# Reading a Helical Surface: Binder Design Against a DUF4296 Domain

## The site and its chemistry

The target is a DUF4296 domain-containing protein from Bacteroidales. Its binding site is mostly helical and chemically mixed: small residues and greasy ones lie among acidic side chains and tyrosines. A binder must cover the greasy surface without leaving the polar groups poorly matched. Which positions need grease, which need charge, and how much room is there?

Target sequence: MICGALAGECVIAKITVPGIDPEKLNEIIYELAELQYNALSRVNFDFPQSPKAFASAAEYNKARSAYFKAAYRKLKGEFNAHVEAIVKKMNEALPQAQKDANKAALKA

The binder is a 70-residue minibinder.

Starting design: MSEFLKIFLKEIHEYFVENPKRIEALLKERGLEGEVEFFKEFIKMPPEEAAKFLLDSFDPDFIAKIEKKQ

Backbone model:
């Protein structure tokens, strides 16, 4: 899961990056745990309408499919936005020299 | 510890298990050879044992925050 992987990177950074603030990384790990908890809690939901509310099974299945597609798209978008914000915090916690080295390594 | 926290910590351990050579190389690059020996043992741990070790390595105040959110 992306939250566990990013938390693992924070643990590694606390050990390996000179001059890093370990308290900032701990807060980021906390935010990742919270994000994962919220994401897991929000994906366990039901379609709020019964088949009896529809003229046919075909109409029920269309509405159910559209409902879940929209709900998952919204949840995914919100999750991705939080991940982006957390990654920015991880980068801001790094000393500038480490940020420059990381960028150079990615281009190499 | 809560079931959620156990799962989260196991996922951290899984990340280390899935990236053993990368993390070992990073530790060596930083001159942390002592940590390499522990890292090799850590990735061999059963997930439940590794999660407990990670839990014990975090600040108790941090753990209390996570548990309180549950």

Binder helix 1 faces target residues such as Ala7, Gly8 and Ile12. Helix 2 and the loop after it approach Glu9 and Thr16, while helix 5 lies near Tyr30 and Glu34. All structures and binding outcomes here are computational estimates, and only experiments could confirm them.

Each design below alters the running best, which at first is the starting design.

## Helix 1 and the approach to Thr16

The first design is F16N. Phe16, on binder helix 1, rests against target Gly8, Val11 and Ile12. The F16N change is predicted to hurt binding badly, so the running best stands. The model no longer places the complex with confidence, so no new contacts can be read. A likely reason is that polar asparagine is a poor replacement for an aromatic ring on a greasy patch.

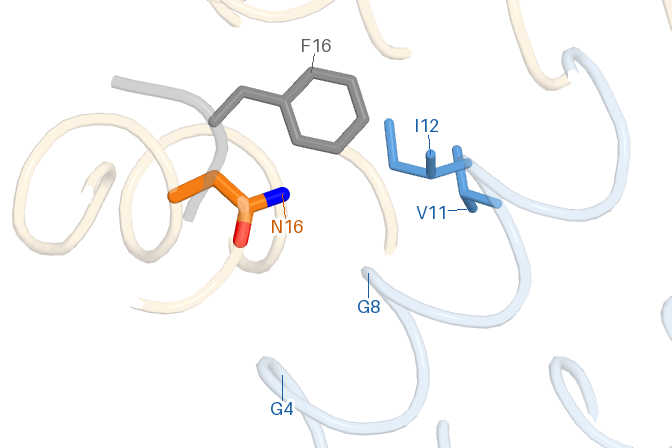
F16N in close-up, with the old side chain in gray, the new one in orange and target residues Gly8, Val11 and Ile12 in blue. Only one of the repeated predictions is pictured each time, with dashes for its possible hydrogen bonds; the text goes by what most predictions agree on, which may be fewer bonds.

The next design, I12Q/Y15R, changes two more helix 1 positions. Ile12 touches target Ala7; Tyr15 covers Ala5, Gly8, Glu9 and Ile12 and hydrogen-bonds to Glu9. The I12Q/Y15R mutation is predicted to severely compromise affinity for the target, and it is set aside. Again the placement is too uncertain to read contacts. Two greasy or aromatic groups give way to polar ones, which probably costs burial, but the pair cannot say which change matters more.

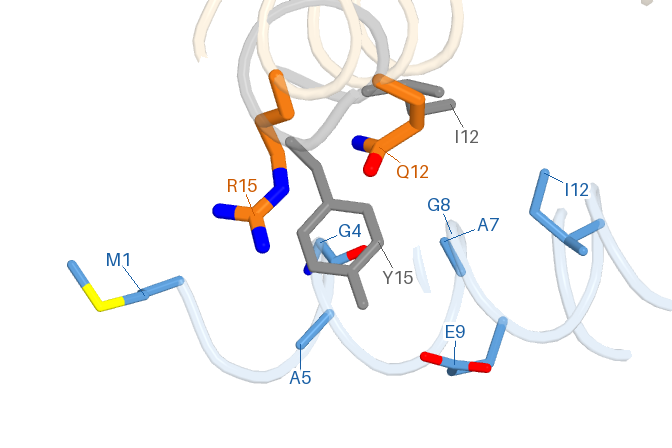
I12Q/Y15R in close-up, with target residues Ala7, Gly8, Glu9 and Ile12 among those drawn.

R30N/L32S moves to the end of helix 2 and the loop beyond. Arg30 hydrogen-bonds to the backbone of target Thr16 and lies against that residue; Leu32 touches Ile15 and Thr16. Against the running best, the R30N/L32S variant is predicted to tie on affinity, and it is not carried forward. Asn30 still touches Thr16, while Ser32 has no lasting contact. The lost contacts seem to contribute little here, though two changes together could mask opposing effects.

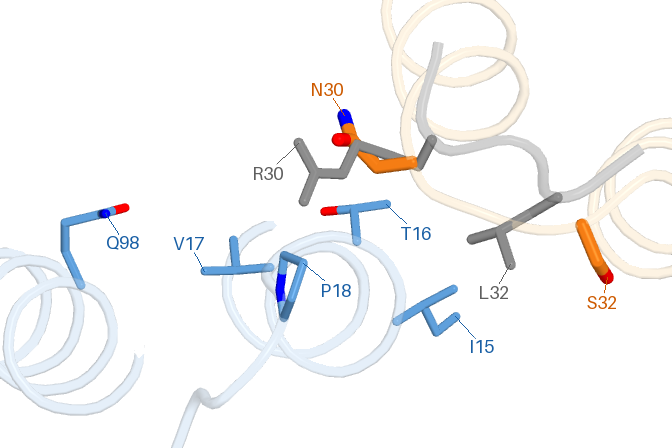
R30N/L32S in close-up, with target residues Ile15, Thr16 and Pro18 among those drawn.

## Position 15 and the outlying loops

Y15F returns to helix 1 and removes only the hydroxyl of Tyr15, the residue that hydrogen-bonds to target Glu9. The Y15F change is predicted to be neutral for binding, and the running best stays put. Phe15 keeps Ala5, Gly8 and Glu9 but loses the hydrogen bond and the contact with Ile12. The aromatic ring probably matters more here than the hydroxyl.

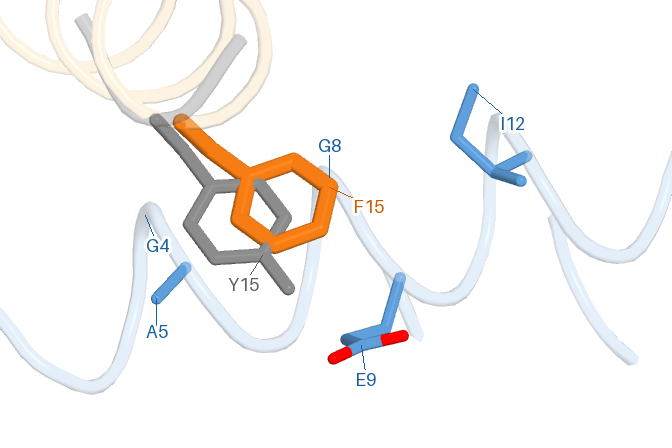
Y15F in close-up, with target residues Ala5, Gly8, Glu9 and Ile12 among those drawn.

Y15H/K65R combines position 15 with helix 5, where Lys65 forms a salt bridge with target Glu27 and touches Tyr30. The Y15H/K65R mutation is predicted to boost affinity for the target, and this design becomes the running best. His15 holds Ala5, Gly8 and Glu9, including a hydrogen bond to Glu9; Arg65 repeats both of lysine's contacts. Both changes preserve the local chemistry, but the contacts do not explain the gain or show which change earns it.

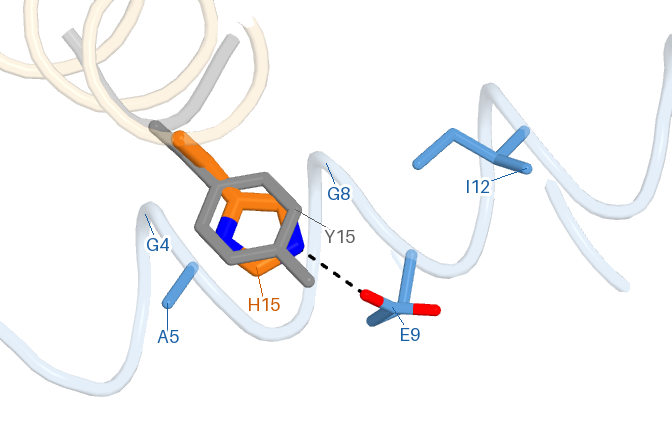
Y15H in close-up, with target residues Ala5, Gly8, Glu9 and Ile12 among those drawn.

L32F/Q70N alters two loop positions. In the running best, Leu32 touches target Ile15, and Gln70 touches Tyr37. Against the running best, the L32F/Q70N variant is predicted to lose on affinity, so it is dropped. Phe32 reaches both Ile15 and Thr16, and Asn70 keeps Tyr37, but Arg30 loses Pro18. The added contact does not bring a predicted gain, and the contacts leave the cause open.

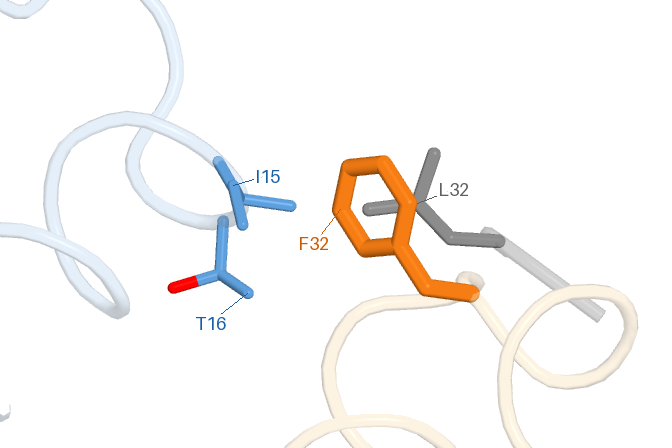
L32F in close-up, with target residues Ile15 and Thr16.

## Around Tyr30, and back to helix 1

F58L sits in the loop before helix 5, where Phe58 rests on target Ile29. The F58L change is predicted to hurt binding, and the running best is kept. Leu58 makes no lasting contact with the target, and neighboring Phe62 loses Asn26. The smaller leucine probably fills this spot less well than the aromatic ring.

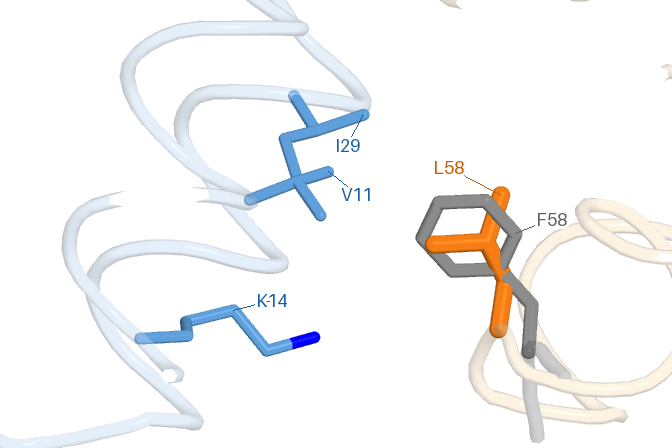
F58L in close-up, with target residues Val11, Lys14 and Ile29.

K69R exchanges one positive side chain for another near the end of helix 5. Lys69 touches target Glu34 and forms a salt bridge with it. The K69R mutation is predicted to spare affinity for the target, with no replacement of the running best. Arg69 makes the same contact and the same salt bridge, consistent with the unchanged charge.

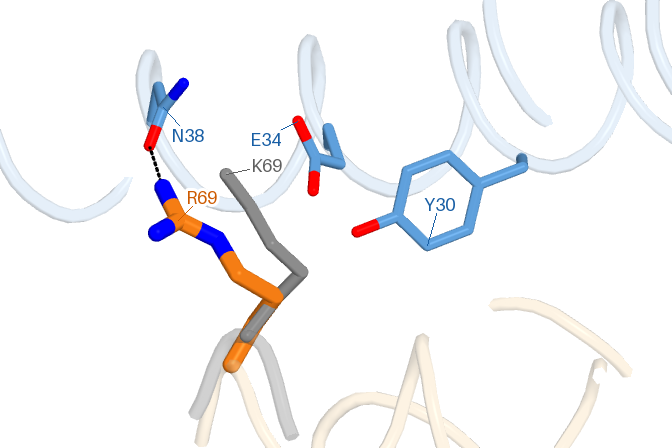
K69R in close-up, with target residues Tyr30, Glu34 and Asn38.

F8I/I12F redistributes bulk along helix 1. Phe8 touches target Cys3, Gly4, Ala7, Ile29, Leu32 and Ala33; Ile12 touches Ala7. Against the running best, the F8I/I12F variant is predicted to lose heavily on affinity, and it goes no further. Its placement is too uncertain to give reliable contacts. Both new residues are greasy, so the likely problem is size and shape rather than polarity, with the blame still shared between them.

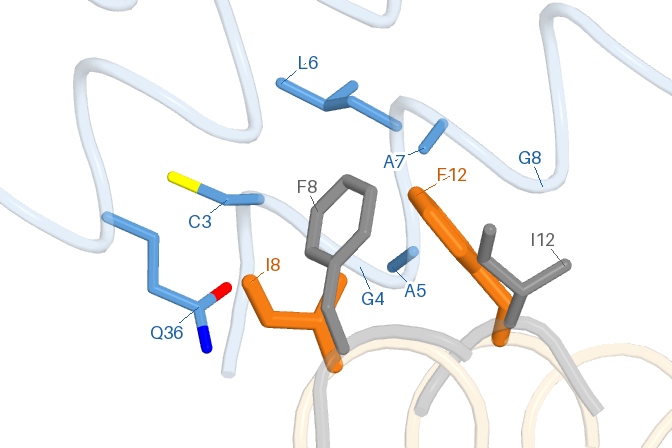
F8I/I12F laid onto the earlier design's pose, with target residues Cys3, Gly4, Ala7 and Gly8 among those drawn.

I66L tests a close relative on helix 5, where Ile66 touches target Tyr30 and Ala33. The I66L change is predicted to be neutral for binding, and the running best remains. Leu66 keeps Tyr30 but loses Ala33. The two side chains are similar in size and greasiness, which may be why the swap is tolerated.

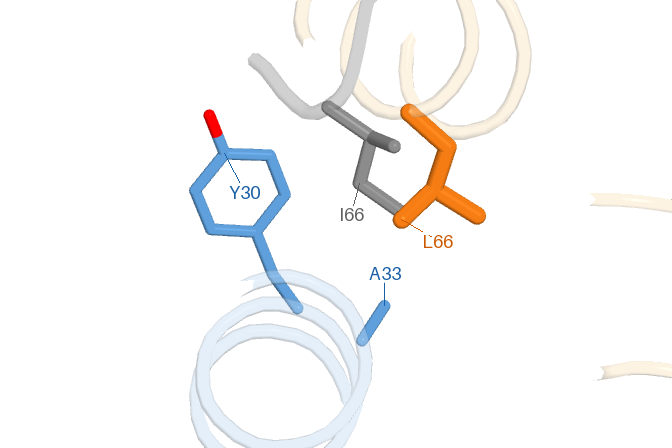
I66L in close-up, with target residues Tyr30 and Ala33.

## Polar contacts and the face of helix 5

E11N/R30K changes two polar positions. Glu11 touches target Met1 and hydrogen-bonds to Gln36; Arg30 hydrogen-bonds to the backbone of Thr16 and touches Thr16 and Pro18. The E11N/R30K mutation is predicted to spare affinity for the target, but it is not adopted. Asn11 has only marginal contacts, and Lys30 keeps Thr16 alone, while Leu32 gains Thr16. The lost polar contacts may be worth little, although the pairing hides their separate effects.

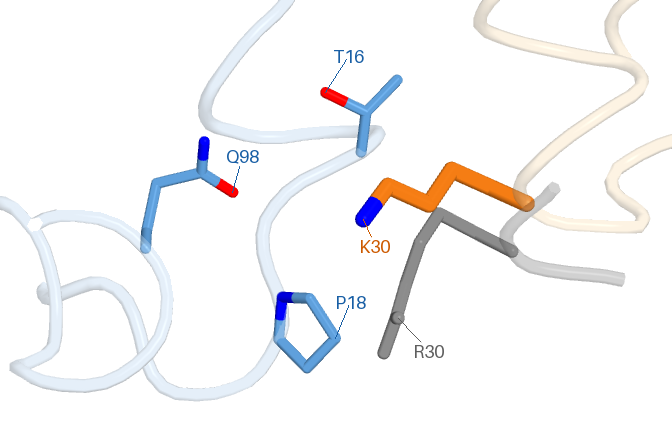
R30K in close-up, with target residues Thr16, Pro18 and Gln98.

F62L trims an aromatic residue on helix 5. Phe62 touches target Asn26, Ile29 and Tyr30. Against the running best, the F62L variant is predicted to win on affinity, and it takes over as the running best. Leu62 keeps all three contacts. Nearby, Phe58 gains Val11 and Leu32 gains Thr16, while Ile66 loses Tyr30. A smaller greasy side chain may simply fit better here.

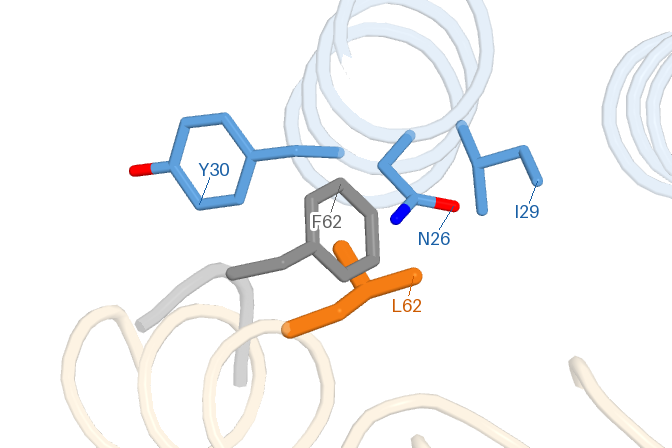
F62L in close-up, with target residues Asn26, Ile29 and Tyr30.

L62P revisits that position, replacing the leucine that touches target Asn26, Ile29 and Tyr30. The L62P change is predicted to hurt binding badly, and it is rejected. Pro62 keeps only Tyr30, and Phe58 loses Val11. Glu11 gains a hydrogen bond to the backbone of Met1, but that does not rescue the design. Proline fits poorly within a helix, so disrupted structure is a likely cause.

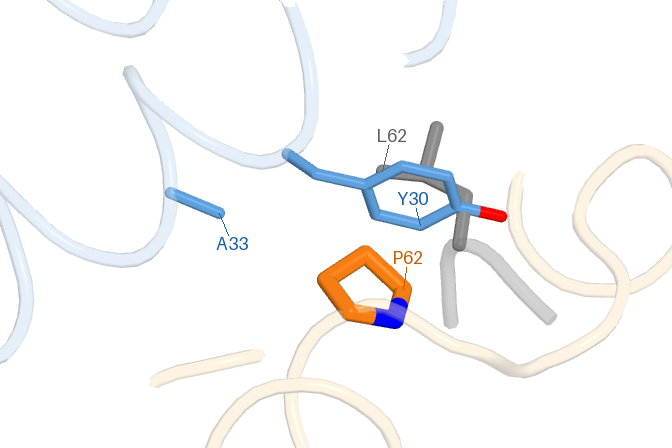
L62P in the new pose with the old binder laid onto it, showing target residues Tyr30 and Ala33.

R22K concerns helix 2, where Arg22 forms a salt bridge with target Glu9. The R22K mutation is predicted to compromise affinity for the target, leaving the running best in place. Lys22 keeps the salt bridge, and Arg30 even gains a hydrogen bond to Gln98. The contacts therefore do not explain the loss.

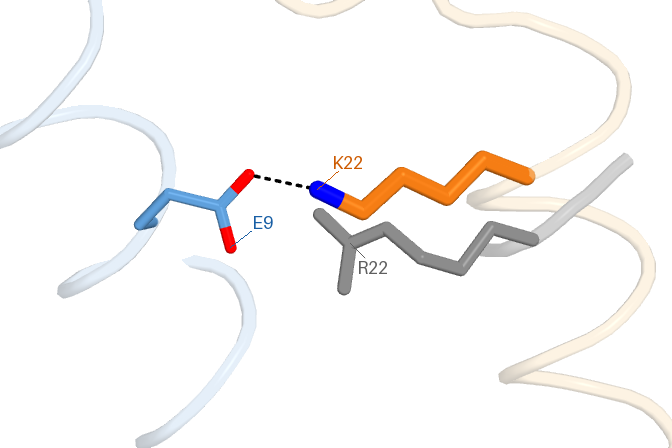
R22K in close-up, with target residue Glu9.

E11Y places an aromatic residue on helix 1, where Glu11 touches target Met1 and hydrogen-bonds to Gln36. Against the running best, the E11Y variant is predicted to lose badly on affinity, and it is discarded. No trustworthy placement emerges. Tyrosine is much bulkier than glutamate, so crowding is a plausible cause.

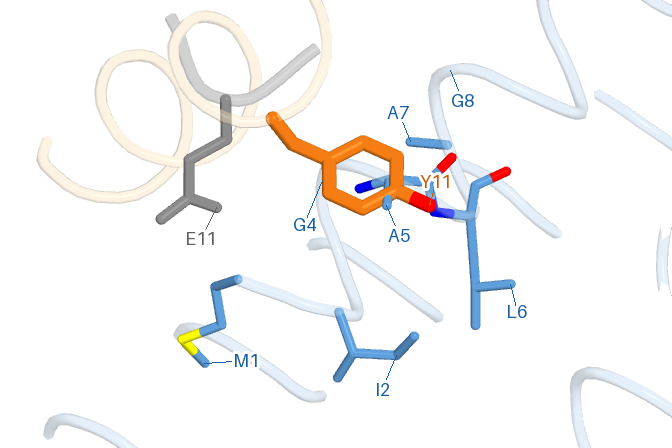
E11Y laid onto the earlier design's pose, with target residues Met1, Gly4, Ala7 and Gly8 among those drawn.

K69L removes the positive charge that pairs with target Glu34; Lys69 also touches Tyr30. The K69L change is predicted to help binding, and the design becomes the running best. Leu69 gives up the salt bridge but touches Tyr30, Ala33, Glu34 and Tyr37. Broader greasy contact probably outweighs the lost charge pairing.

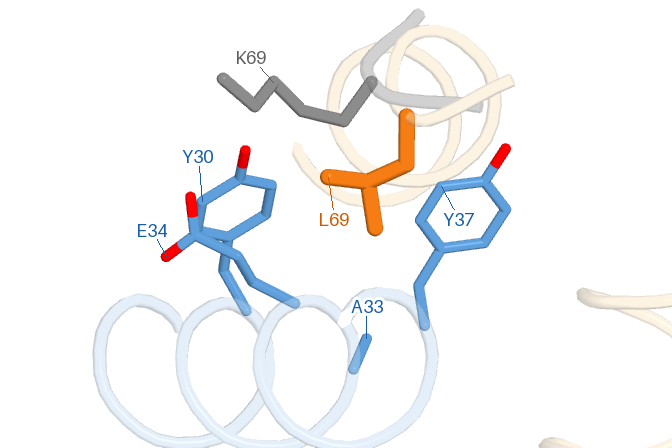
K69L in close-up, with target residues Tyr30, Ala33, Glu34 and Tyr37.

L62K introduces a positive charge where Leu62 touches target Asn26, Ile29 and Tyr30. The L62K mutation is predicted to compromise affinity for the target, and it is not kept. Lys62 retains only Tyr30. Phe58 shifts from Val11 to Asn26 and Ile29, and Arg65 loses both Glu27 and Tyr30. A charged side chain probably suits this greasy contact less well than leucine.

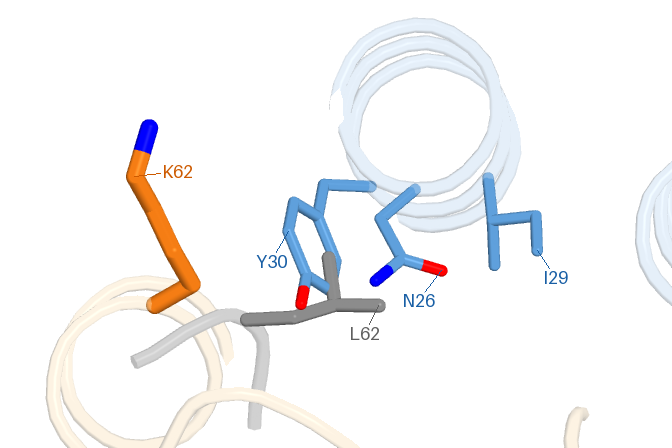
L62K in close-up, with target residues Asn26, Ile29 and Tyr30.

## The completed design

The overall best is the K69L design, which carries Y15H, F62L, K65R and K69L together. It is predicted to bind far better than the starting design. One blemish remains: binder Asp59 lies close to target Glu23, and the two carry like charges.

Final design: MSEFLKIFLKEIHEHFVENPKRIEALLKERGLEGEVEFFKEFIKMPPEEAAKFLLDSFDPDLIARIEKLQ

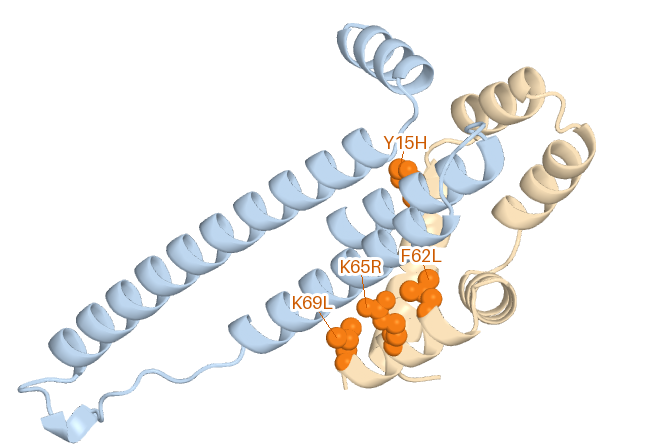
The whole final complex, with the target in pale blue, the binder in pale orange and the side chains that differ from the start as orange spheres.

## What this target wants from a binder

The predictions favor a greasy core on helix 1. Keep Phe16 rather than asparagine, and treat Phe8 and Ile12 as a matched pair, since their separate roles remain unresolved. At position 15, an aromatic side chain looks suitable: phenylalanine matches tyrosine, and histidine appears in an improved pair. At position 11, avoid the bulk of tyrosine.

Near Tyr30, the predictions favor phenylalanine at 58 and leucine at 62, where phenylalanine, lysine and proline all fare worse. Position 66 accepts isoleucine or leucine. At 69, leucine is preferred over either positive side chain, so a salt bridge is not always the best use of a position beside an acid.

Charge still has a place. Arginine is favored over lysine at 22, facing Glu9, and arginine at 65 suits Glu27, though its own benefit is not isolated. Positions 30 and 32 tolerate some paired changes, but adding bulk at 32 offers no demonstrated advantage.